Engineer: The target is a BRCT domain-containing protein from Ligilactobacillus.

Target sequence: MMMNSLKNQKVVFTGILQTLRREEAIEYAKKKGAIIQNFVTDQTDILVLAPKQLDIFGRDIRSRKQIKAEELISQGYEIKIISETDFLNLIDQNNN

Starting minibinder: SKKKVKRVKKKIKKLLKVLEKKVDSLSEKKKEAFDKDKAVILELFESLKRPAVKLAALDDLASLIEAIMKNLFPEIYKKYAKSFDKIFAEIRSN

Structure prediction before any mutation:
Amino acid sequence: MMMNSLKNQKVVFTGILQTLRREEAIEYAKKKGAIIQNFVTDQTDILVLAPKQLDIFGRDIRSRKQIKAEELISQGYEIKIISETDFLNLIDQNNN
Amino acid sequence: SKKKVKRVKKKIKKLLKVLEKKVDSLSEKKKEAFDKDKAVILELFESLKRPAVKLAALDDLASLIEAIMKNLFPEIYKKYAKSFDKIFAEIRSN
Repeated sequence: MMMNSLKNQKVVFTGILQTLRREEAIEYAKKKGAIIQNFVTDQTDILVLAPKQLDIFGRDIRSRKQIKAEELISQGYEIKIISETDFLNLIDQNNN
Repeated sequence: SKKKVKRVKKKIKKLLKVLEKKVDSLSEKKKEAFDKDKAVILELFESLKRPAVKLAALDDLASLIEAIMKNLFPEIYKKYAKSFDKIFAEIRSN
């Protein structure tokens, strides 16, 4: 995970965020220099996985975005899958 | 565009109806799990009323319905897998 900055990071969201509306999350991320994308590619840096993406039946309740990110990771691409909590910490940092 | 969103939303609703017709065949435990999934589906449909997230919400809706169908009704999913592929292609086209 890029611990201190979203600057120039290509960020994709999947699922329903608990704390922020998607629109608010996008705006905060852009203020930190993130590049927001709608879909996961091999150029994606971060996938934000919202808590309502429940694994109710084990392995098969993943969005296509999550599946794609996991496939790319297995191929050696450097994509970070982070929680909503991790994302909130990144946008709340003052770069101390 | 508004026309793409409306067209894709309609296709997603038809697939949800396919699931709903088959719910009565599920065990009670699986019906309970489907009810929790349906609540998330309904929240995603409500998010379509907010303009900034419509394509992302359509992608998430289609993905969730696909995952549910694959898990609960794998034989039915075989019939609809190409329909899902077409929906995702349409969402991602410019």

All structures and binding effects discussed here are computed predictions, not measurements.

What does Ala56Met/Ala57Val do to the binder?

Analyst: The mutant is predicted to bind better. In helix 3, Ala56 only grazes the target's Arg22 and Lys65. The longer methionine rests against target Phe13, Arg22 and Asn38, and its backbone hydrogen-bonds to Lys65. Val57 just reaches Arg22, where alanine had no lasting contact, while binder Asp59 loses target Phe39. Methionine plausibly fills spare room, but neither substitution is tested alone. Both are kept, making this the parent for the next comparison.

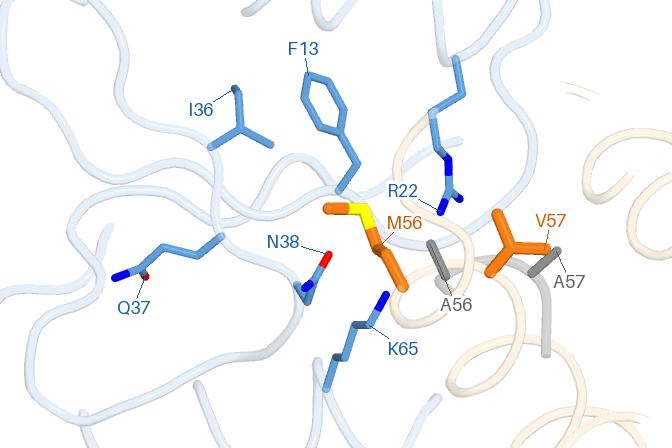
Ala56Met/Ala57Val near target Phe13, Arg22, Asn38 and Lys65, with old side chains in gray, new ones in orange and target residues in blue. Each close-up shows one of several predicted models, with close polar atoms joined by dashes; the description keeps to bonds found in a majority of the models.

Engineer: How does Asn71Phe/Phe88Glu compare with that parent?

Analyst: Predicted binding is weaker, so the parent stays. Asn71 in helix 3 lies against target Arg59, and Phe88 in helix 4 against target Arg64. The mutant cannot be placed reliably, leaving its contacts unknown. Glutamate could pair with arginine in principle, but it gives up a flat ring that arginine can lie along. Either substitution may be responsible.

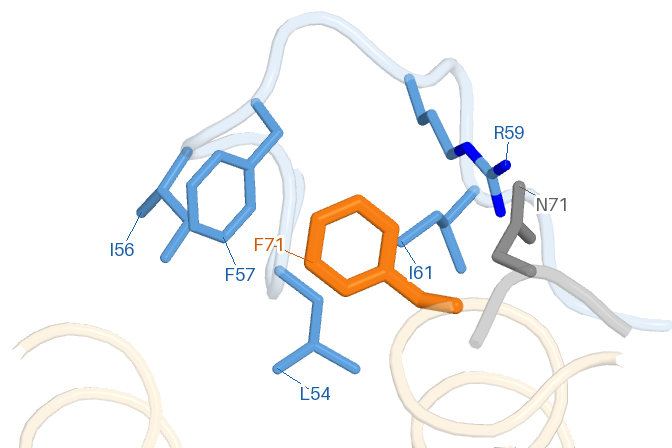
Asn71Phe with target Phe57, Arg59 and Ile61.

Engineer: And Val40Tyr/Phe88Gln?

Analyst: That is a far poorer predicted binder and is set aside. In the parent, Val40 in helix 2 makes a nonpolar contact with target Ile16, and Phe88 meets target Arg64. No dependable arrangement emerges for the mutant. Tyrosine may be too bulky, glutamine may be a poor stand-in for the ring, or both.

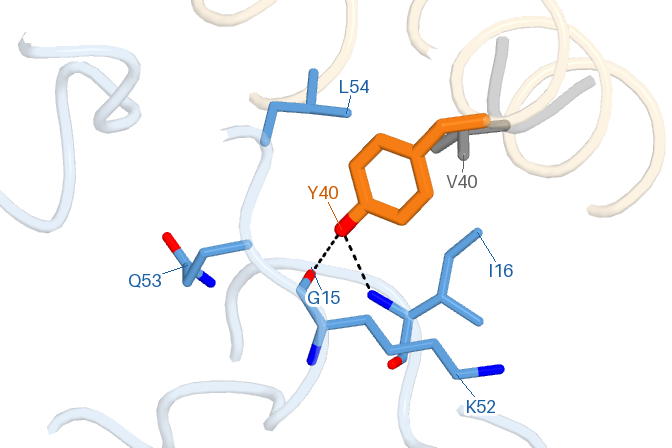
Val40Tyr beside target Gly15, Ile16 and Leu54.

Engineer: What happens with Leu64Gly?

Analyst: It is predicted to bind much worse. The binder's Leu64, in helix 3, sits against target Leu54, and how the mutant sits is uncertain. Glycine removes the hydrophobic side chain and tends to loosen helices, so the cost could lie in both the contact and the binder's fold. Leucine stays.

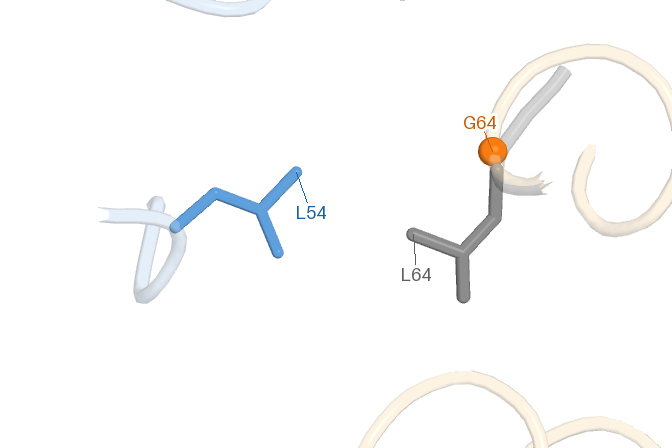
Leu64Gly next to target Leu54.

Engineer: What about Ser63Tyr/Asp85Tyr?

Analyst: The predicted effect is negative, and neither is kept. Binder Ser63 in helix 3 touches the target's own Ser63 and hydrogen-bonds to the backbone of target Arg64. Asp85 in helix 4 forms a salt bridge with that arginine. Without a trustworthy model of the mutant, I can only infer crowding at position 63 or a cost from losing the charge at 85.

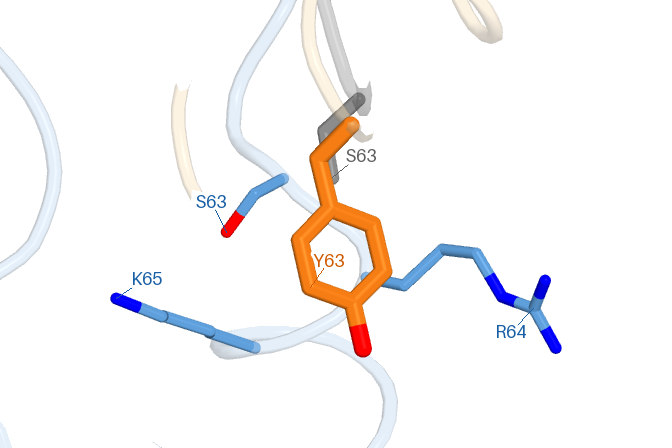
Binder Ser63Tyr with target Ser63, Arg64 and Lys65.

Engineer: How does Glu43Arg/Val53Leu fare?

Analyst: It is predicted to bind worse, leaving the parent in place. Glu43 in helix 2 contacts target Ile16, and Val53, in a loop, contacts target Ile26. The new side chains' positions are unresolved. Reversing a charge may be unwelcome on a site so rich in arginine, or leucine may fit the loop less well.

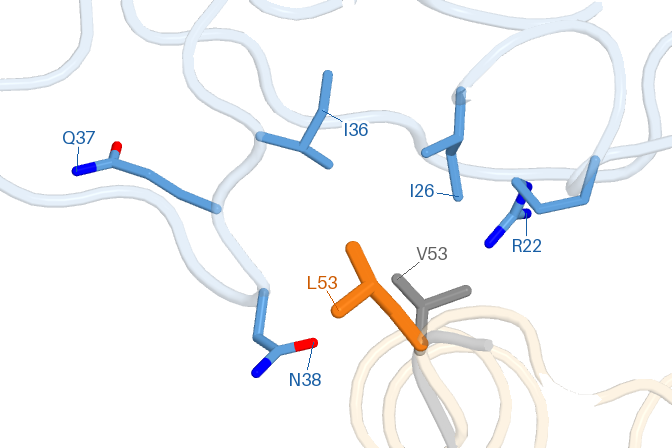
Val53Leu near target Arg22, Ile26 and Asn38.

Engineer: What does Asn71Trp give?

Analyst: Predicted binding is about the same. Tryptophan keeps asparagine's contact with target Arg59 and adds one with target Phe57. The position evidently accepts a large ring, though the extra contact brings no clear benefit. The parent keeps Asn71.

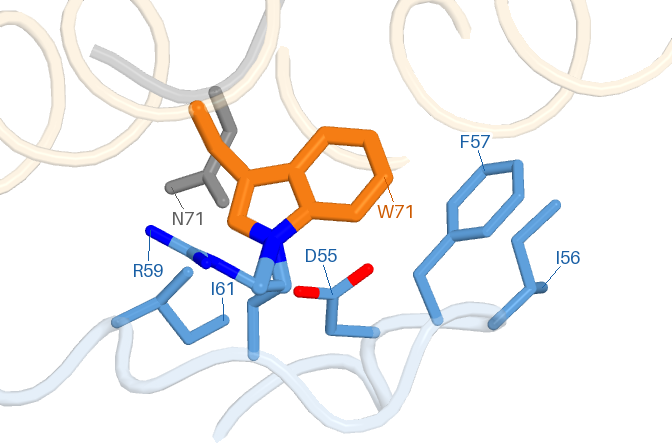
Asn71Trp alongside target Phe57, Arg59 and Ile61.

Engineer: And Asp60Phe?

Analyst: Predicted binding is far weaker. The binder's Asp60, in helix 3, nestles against target Thr14, hydrogen-bonds to it and to the Gly15 backbone, and forms salt bridges with target Arg22 and Lys65. A phenyl ring can supply none of those polar interactions, which probably explains the result, although the mutant has no reliable placement. Aspartate stays.

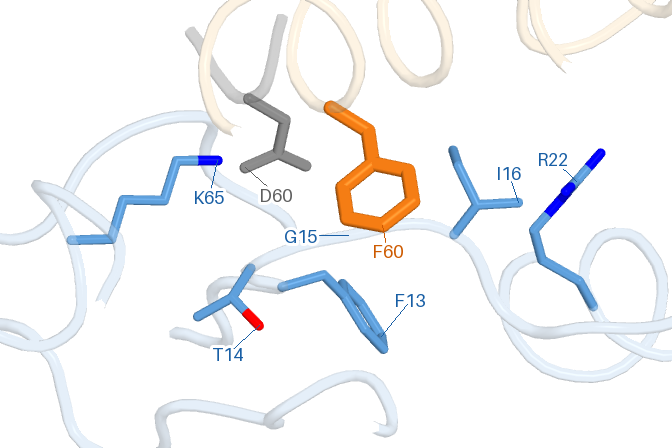
Asp60Phe among target Thr14, Gly15, Arg22 and Lys65.

Engineer: What is the effect of Phe88Trp?

Analyst: The mutant is a poorer predicted binder and is dropped. Phenylalanine lies against target Arg64, whereas the tryptophan complex is too uncertain to read. Being aromatic is apparently not enough here, and the larger double ring may not fit the same space.

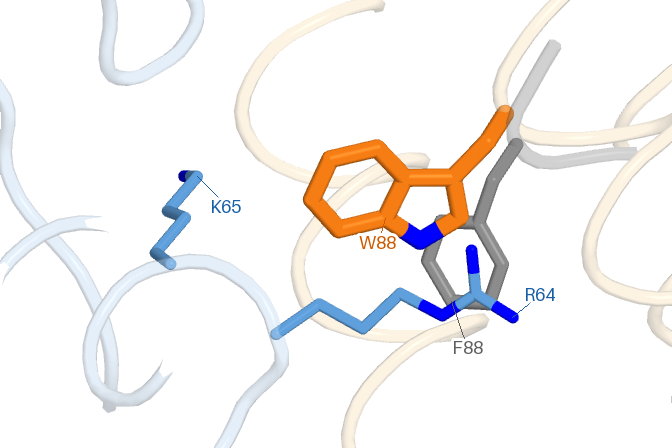
Phe88Trp with target Arg64 and Lys65.

Engineer: How about Val53Asp/Asp59Glu?

Analyst: Predicted binding is weaker, so neither carries forward. The parent's Val53 touches target Ile26, and its Asp59 in helix 3 touches target Lys65. The mutant's contacts cannot be assigned. One substitution puts a charge where there was a nonpolar contact, and the other lengthens an acid by one carbon. Either might spoil the fit.

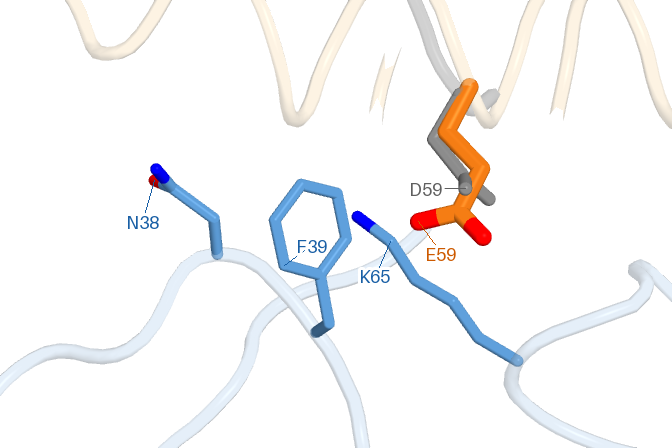
Asp59Glu near target Asn38, Phe39 and Lys65.

Engineer: What does Phe84Ile do?

Analyst: Its predicted effect is positive, and it joins the parent. At this helix 4 position, both phenylalanine and isoleucine only brush target Arg64, so the direct contacts don't explain the gain. Elsewhere, binder Asp59 regains target Phe39, which might reflect a small change in how the helices settle together.

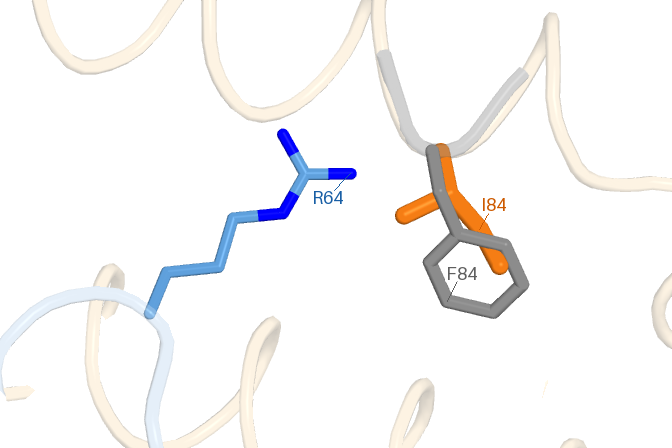
Phe84Ile beside target Arg64.

Engineer: And Asp60Ser on that parent?

Analyst: It is predicted to bind far worse and is not kept. The parent's aspartate still links target Thr14, Gly15, Arg22 and Lys65, while the mutant yields no convincing complex. Serine can hydrogen-bond, but it is shorter and uncharged. Since small serine and bulky phenylalanine both do badly, the carboxylate itself is probably what matters.

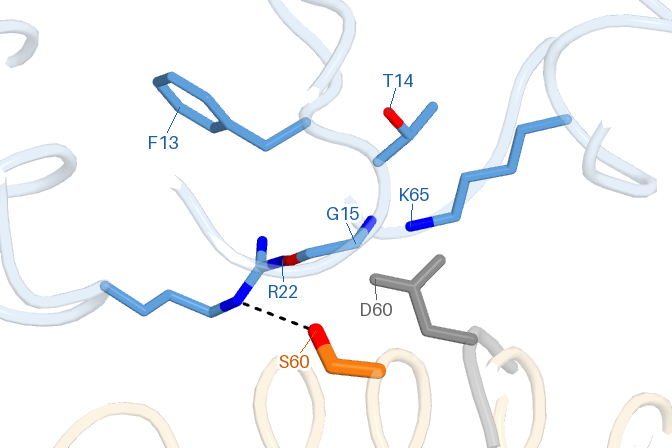
Asp60Ser among target Thr14, Gly15, Arg22 and Lys65.

Engineer: What comes of Arg92Lys?

Analyst: The predicted effect is neutral. In helix 4, lysine leans on target Phe39 as arginine does, suggesting that either long, positively charged side chain can provide this contact. Arg92 remains in the parent.

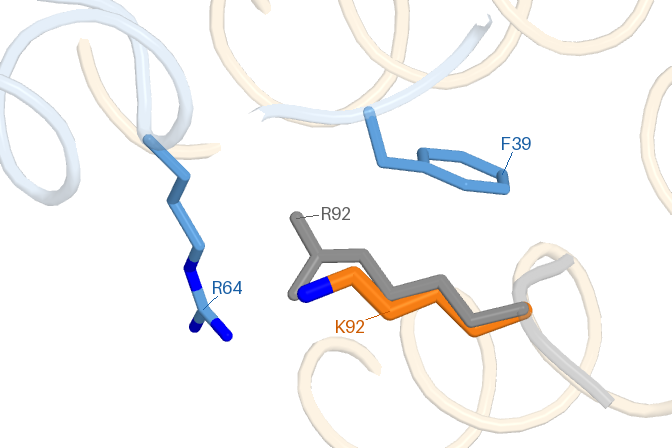
Arg92Lys with target Phe39 and Arg64.

Engineer: How does Phe88Tyr compare?

Analyst: It is predicted to bind worse. The ring still meets target Arg64, but binder Ala67 loses its contact with target Ile61. Tyrosine adds only a hydroxyl, and accommodating that polar group may shift the binder a little. Phenylalanine stays.

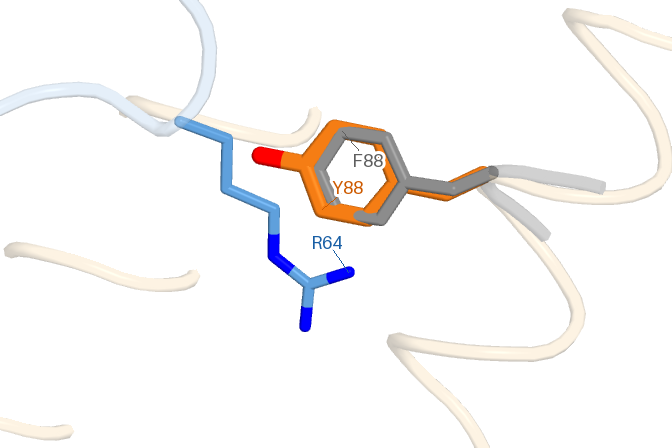
Phe88Tyr next to target Arg64.

Engineer: What about Lys29Tyr/Lys30Val?

Analyst: The predicted effect is strongly negative, and the parent is unchanged. Both lysines, in helix 2, lie against target Phe57, and where their replacements sit is unclear. Lysine offers an aromatic ring both a flexible hydrocarbon stretch and a positive charge. Losing these may matter, as may valine's lower preference for helices, but the two substitutions cannot be separated.

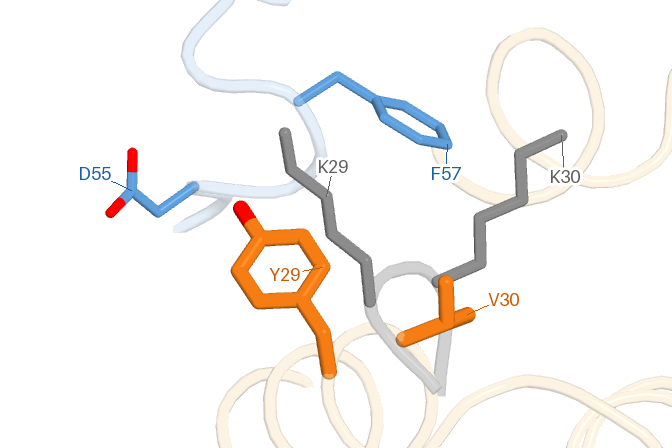
Lys29Tyr/Lys30Val near target Asp55 and Phe57.

Engineer: And Ser47Glu?

Analyst: Predicted binding is much stronger, and this becomes the parent. Ser47 in helix 2 has no persistent target contact. Glutamate reaches target Arg22, lying against it and forming a salt bridge, so its length and charge seem well matched to this spot.

Other contacts shift too. Binder Asp37 gains a salt bridge with target Arg59, binder Asn71 hydrogen-bonds to the backbone of target Asp60, and binder Val53 trades target Ile26 for Glu23. The binder's Val40 and Met56 lose target Ile16 and Phe13, respectively. Some of the gain may come from this rearrangement.

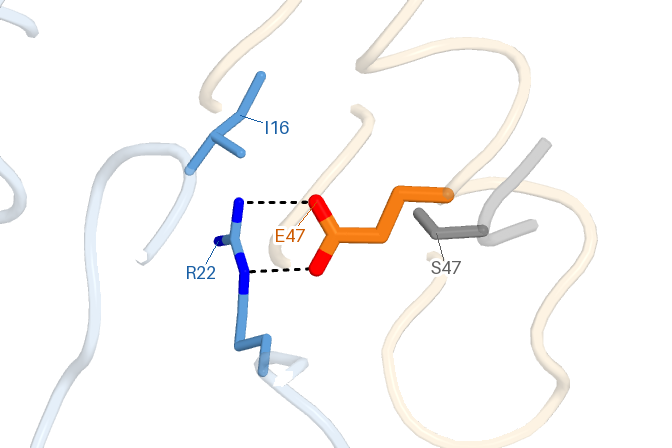
Ser47Glu with target Ile16 and Arg22.

Engineer: What does Phe88Ile do there?

Analyst: It makes a far poorer predicted binder and is discarded. Isoleucine touches target Arg64 just as phenylalanine does, so no lost partner accounts for the drop. Taken with tryptophan and tyrosine, it suggests that the position suits a flat, nonpolar ring of phenylalanine's size.

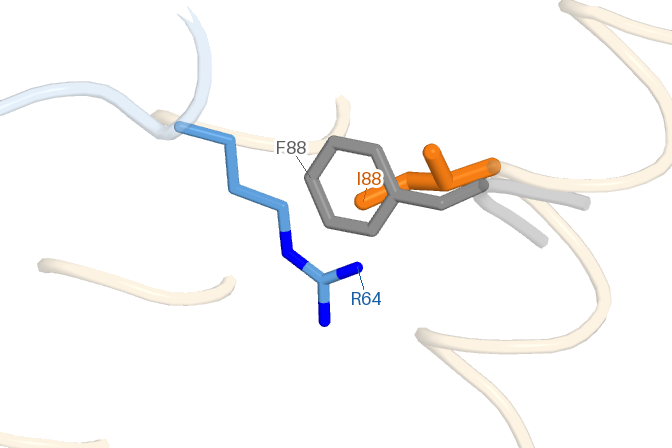
Phe88Ile beside target Arg64.

Engineer: How does Glu66Asn/Ile84Met turn out?

Analyst: The mutant is predicted to bind much worse, so both are left out. Glu66 in helix 3 forms a salt bridge with target Arg64, and Ile84 skims the same residue. Neither replacement holds a target contact. Binder Asp85 also loses its bridge to Arg64, binder Ala67 leaves target Ile61, and binder Asn71 loses its hydrogen bond, although Met56 recovers target Phe13. Weaker charge pairing around Arg64 is a plausible cause, but the change at 84 may contribute.

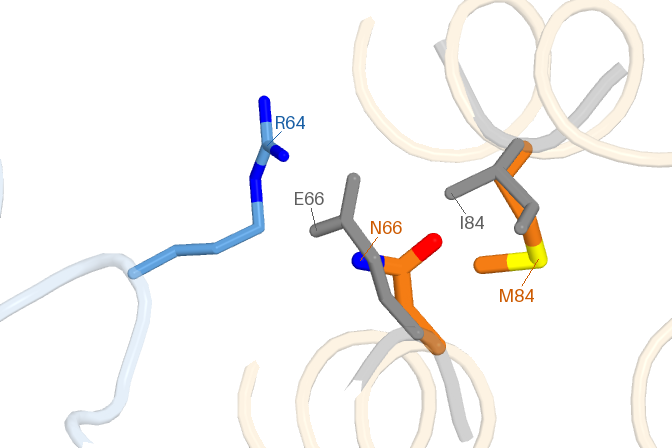
Glu66Asn/Ile84Met with target Arg64.

Engineer: What about Leu44Asn?

Analyst: Predicted binding is far weaker, and leucine stays. Both side chains reach target Ile16 from helix 2, but a polar amide is probably a poor partner for that hydrophobic residue. The disturbance also runs along the helix: binder Glu43 loses target Ile16, Glu47 no longer lies snugly against target Arg22, and Asp37 loses its salt bridge with target Arg59.

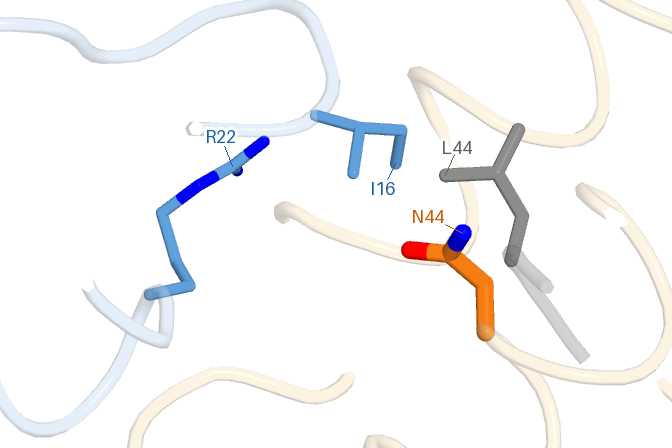
Leu44Asn near target Ile16 and Arg22.

Engineer: Which design comes out best overall?

Analyst: The one carrying Ser47Glu/Ala56Met/Ala57Val/Phe84Ile, which is predicted to bind far better than the start and has a confidently modelled interface.

Its sequence is: SKKKVKRVKKKIKKLLKVLEKKVDSLSEKKKEAFDKDKAVILELFEELKRPAVKLMVLDDLASLIEAIMKNLFPEIYKKYAKSIDKIFAEIRSN

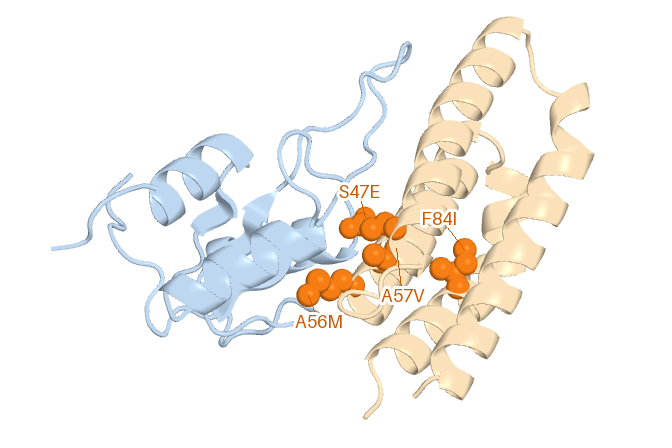
The whole final complex, with the target in pale blue, the binder in pale orange and the side chains that differ from the start as orange spheres.

Engineer: So what does this target want from a binder?

Analyst: The predictions favor acidic side chains placed to meet its basic ones. Binder Asp60 bridges target Arg22 and Lys65 while hydrogen-bonding to Thr14 and Gly15, and Glu47 gives Arg22 a second partner. Single substitutions support both. The binder's Glu66 and Asp85 pair with target Arg64, and its Asp37 with target Arg59, though their individual contributions are not isolated.

Around those charges, the predictions favor closely fitted nonpolar residues: Phe88 against target Arg64, Leu44 against target Ile16, leucine at binder position 64 and isoleucine at 84. Met56 and Val57 are favored as a pair. There is some latitude at binder position 71, which accepts tryptophan, and at 92, which accepts lysine.

They argue against removing the binder's carboxylate at 60, putting asparagine at 44 or glycine at 64, and replacing Phe88, even with another aromatic residue. On the less direct evidence of paired substitutions, they also favor keeping the binder's Lys29, Lys30, Val40, Glu43, Val53, Asp59 and Ser63.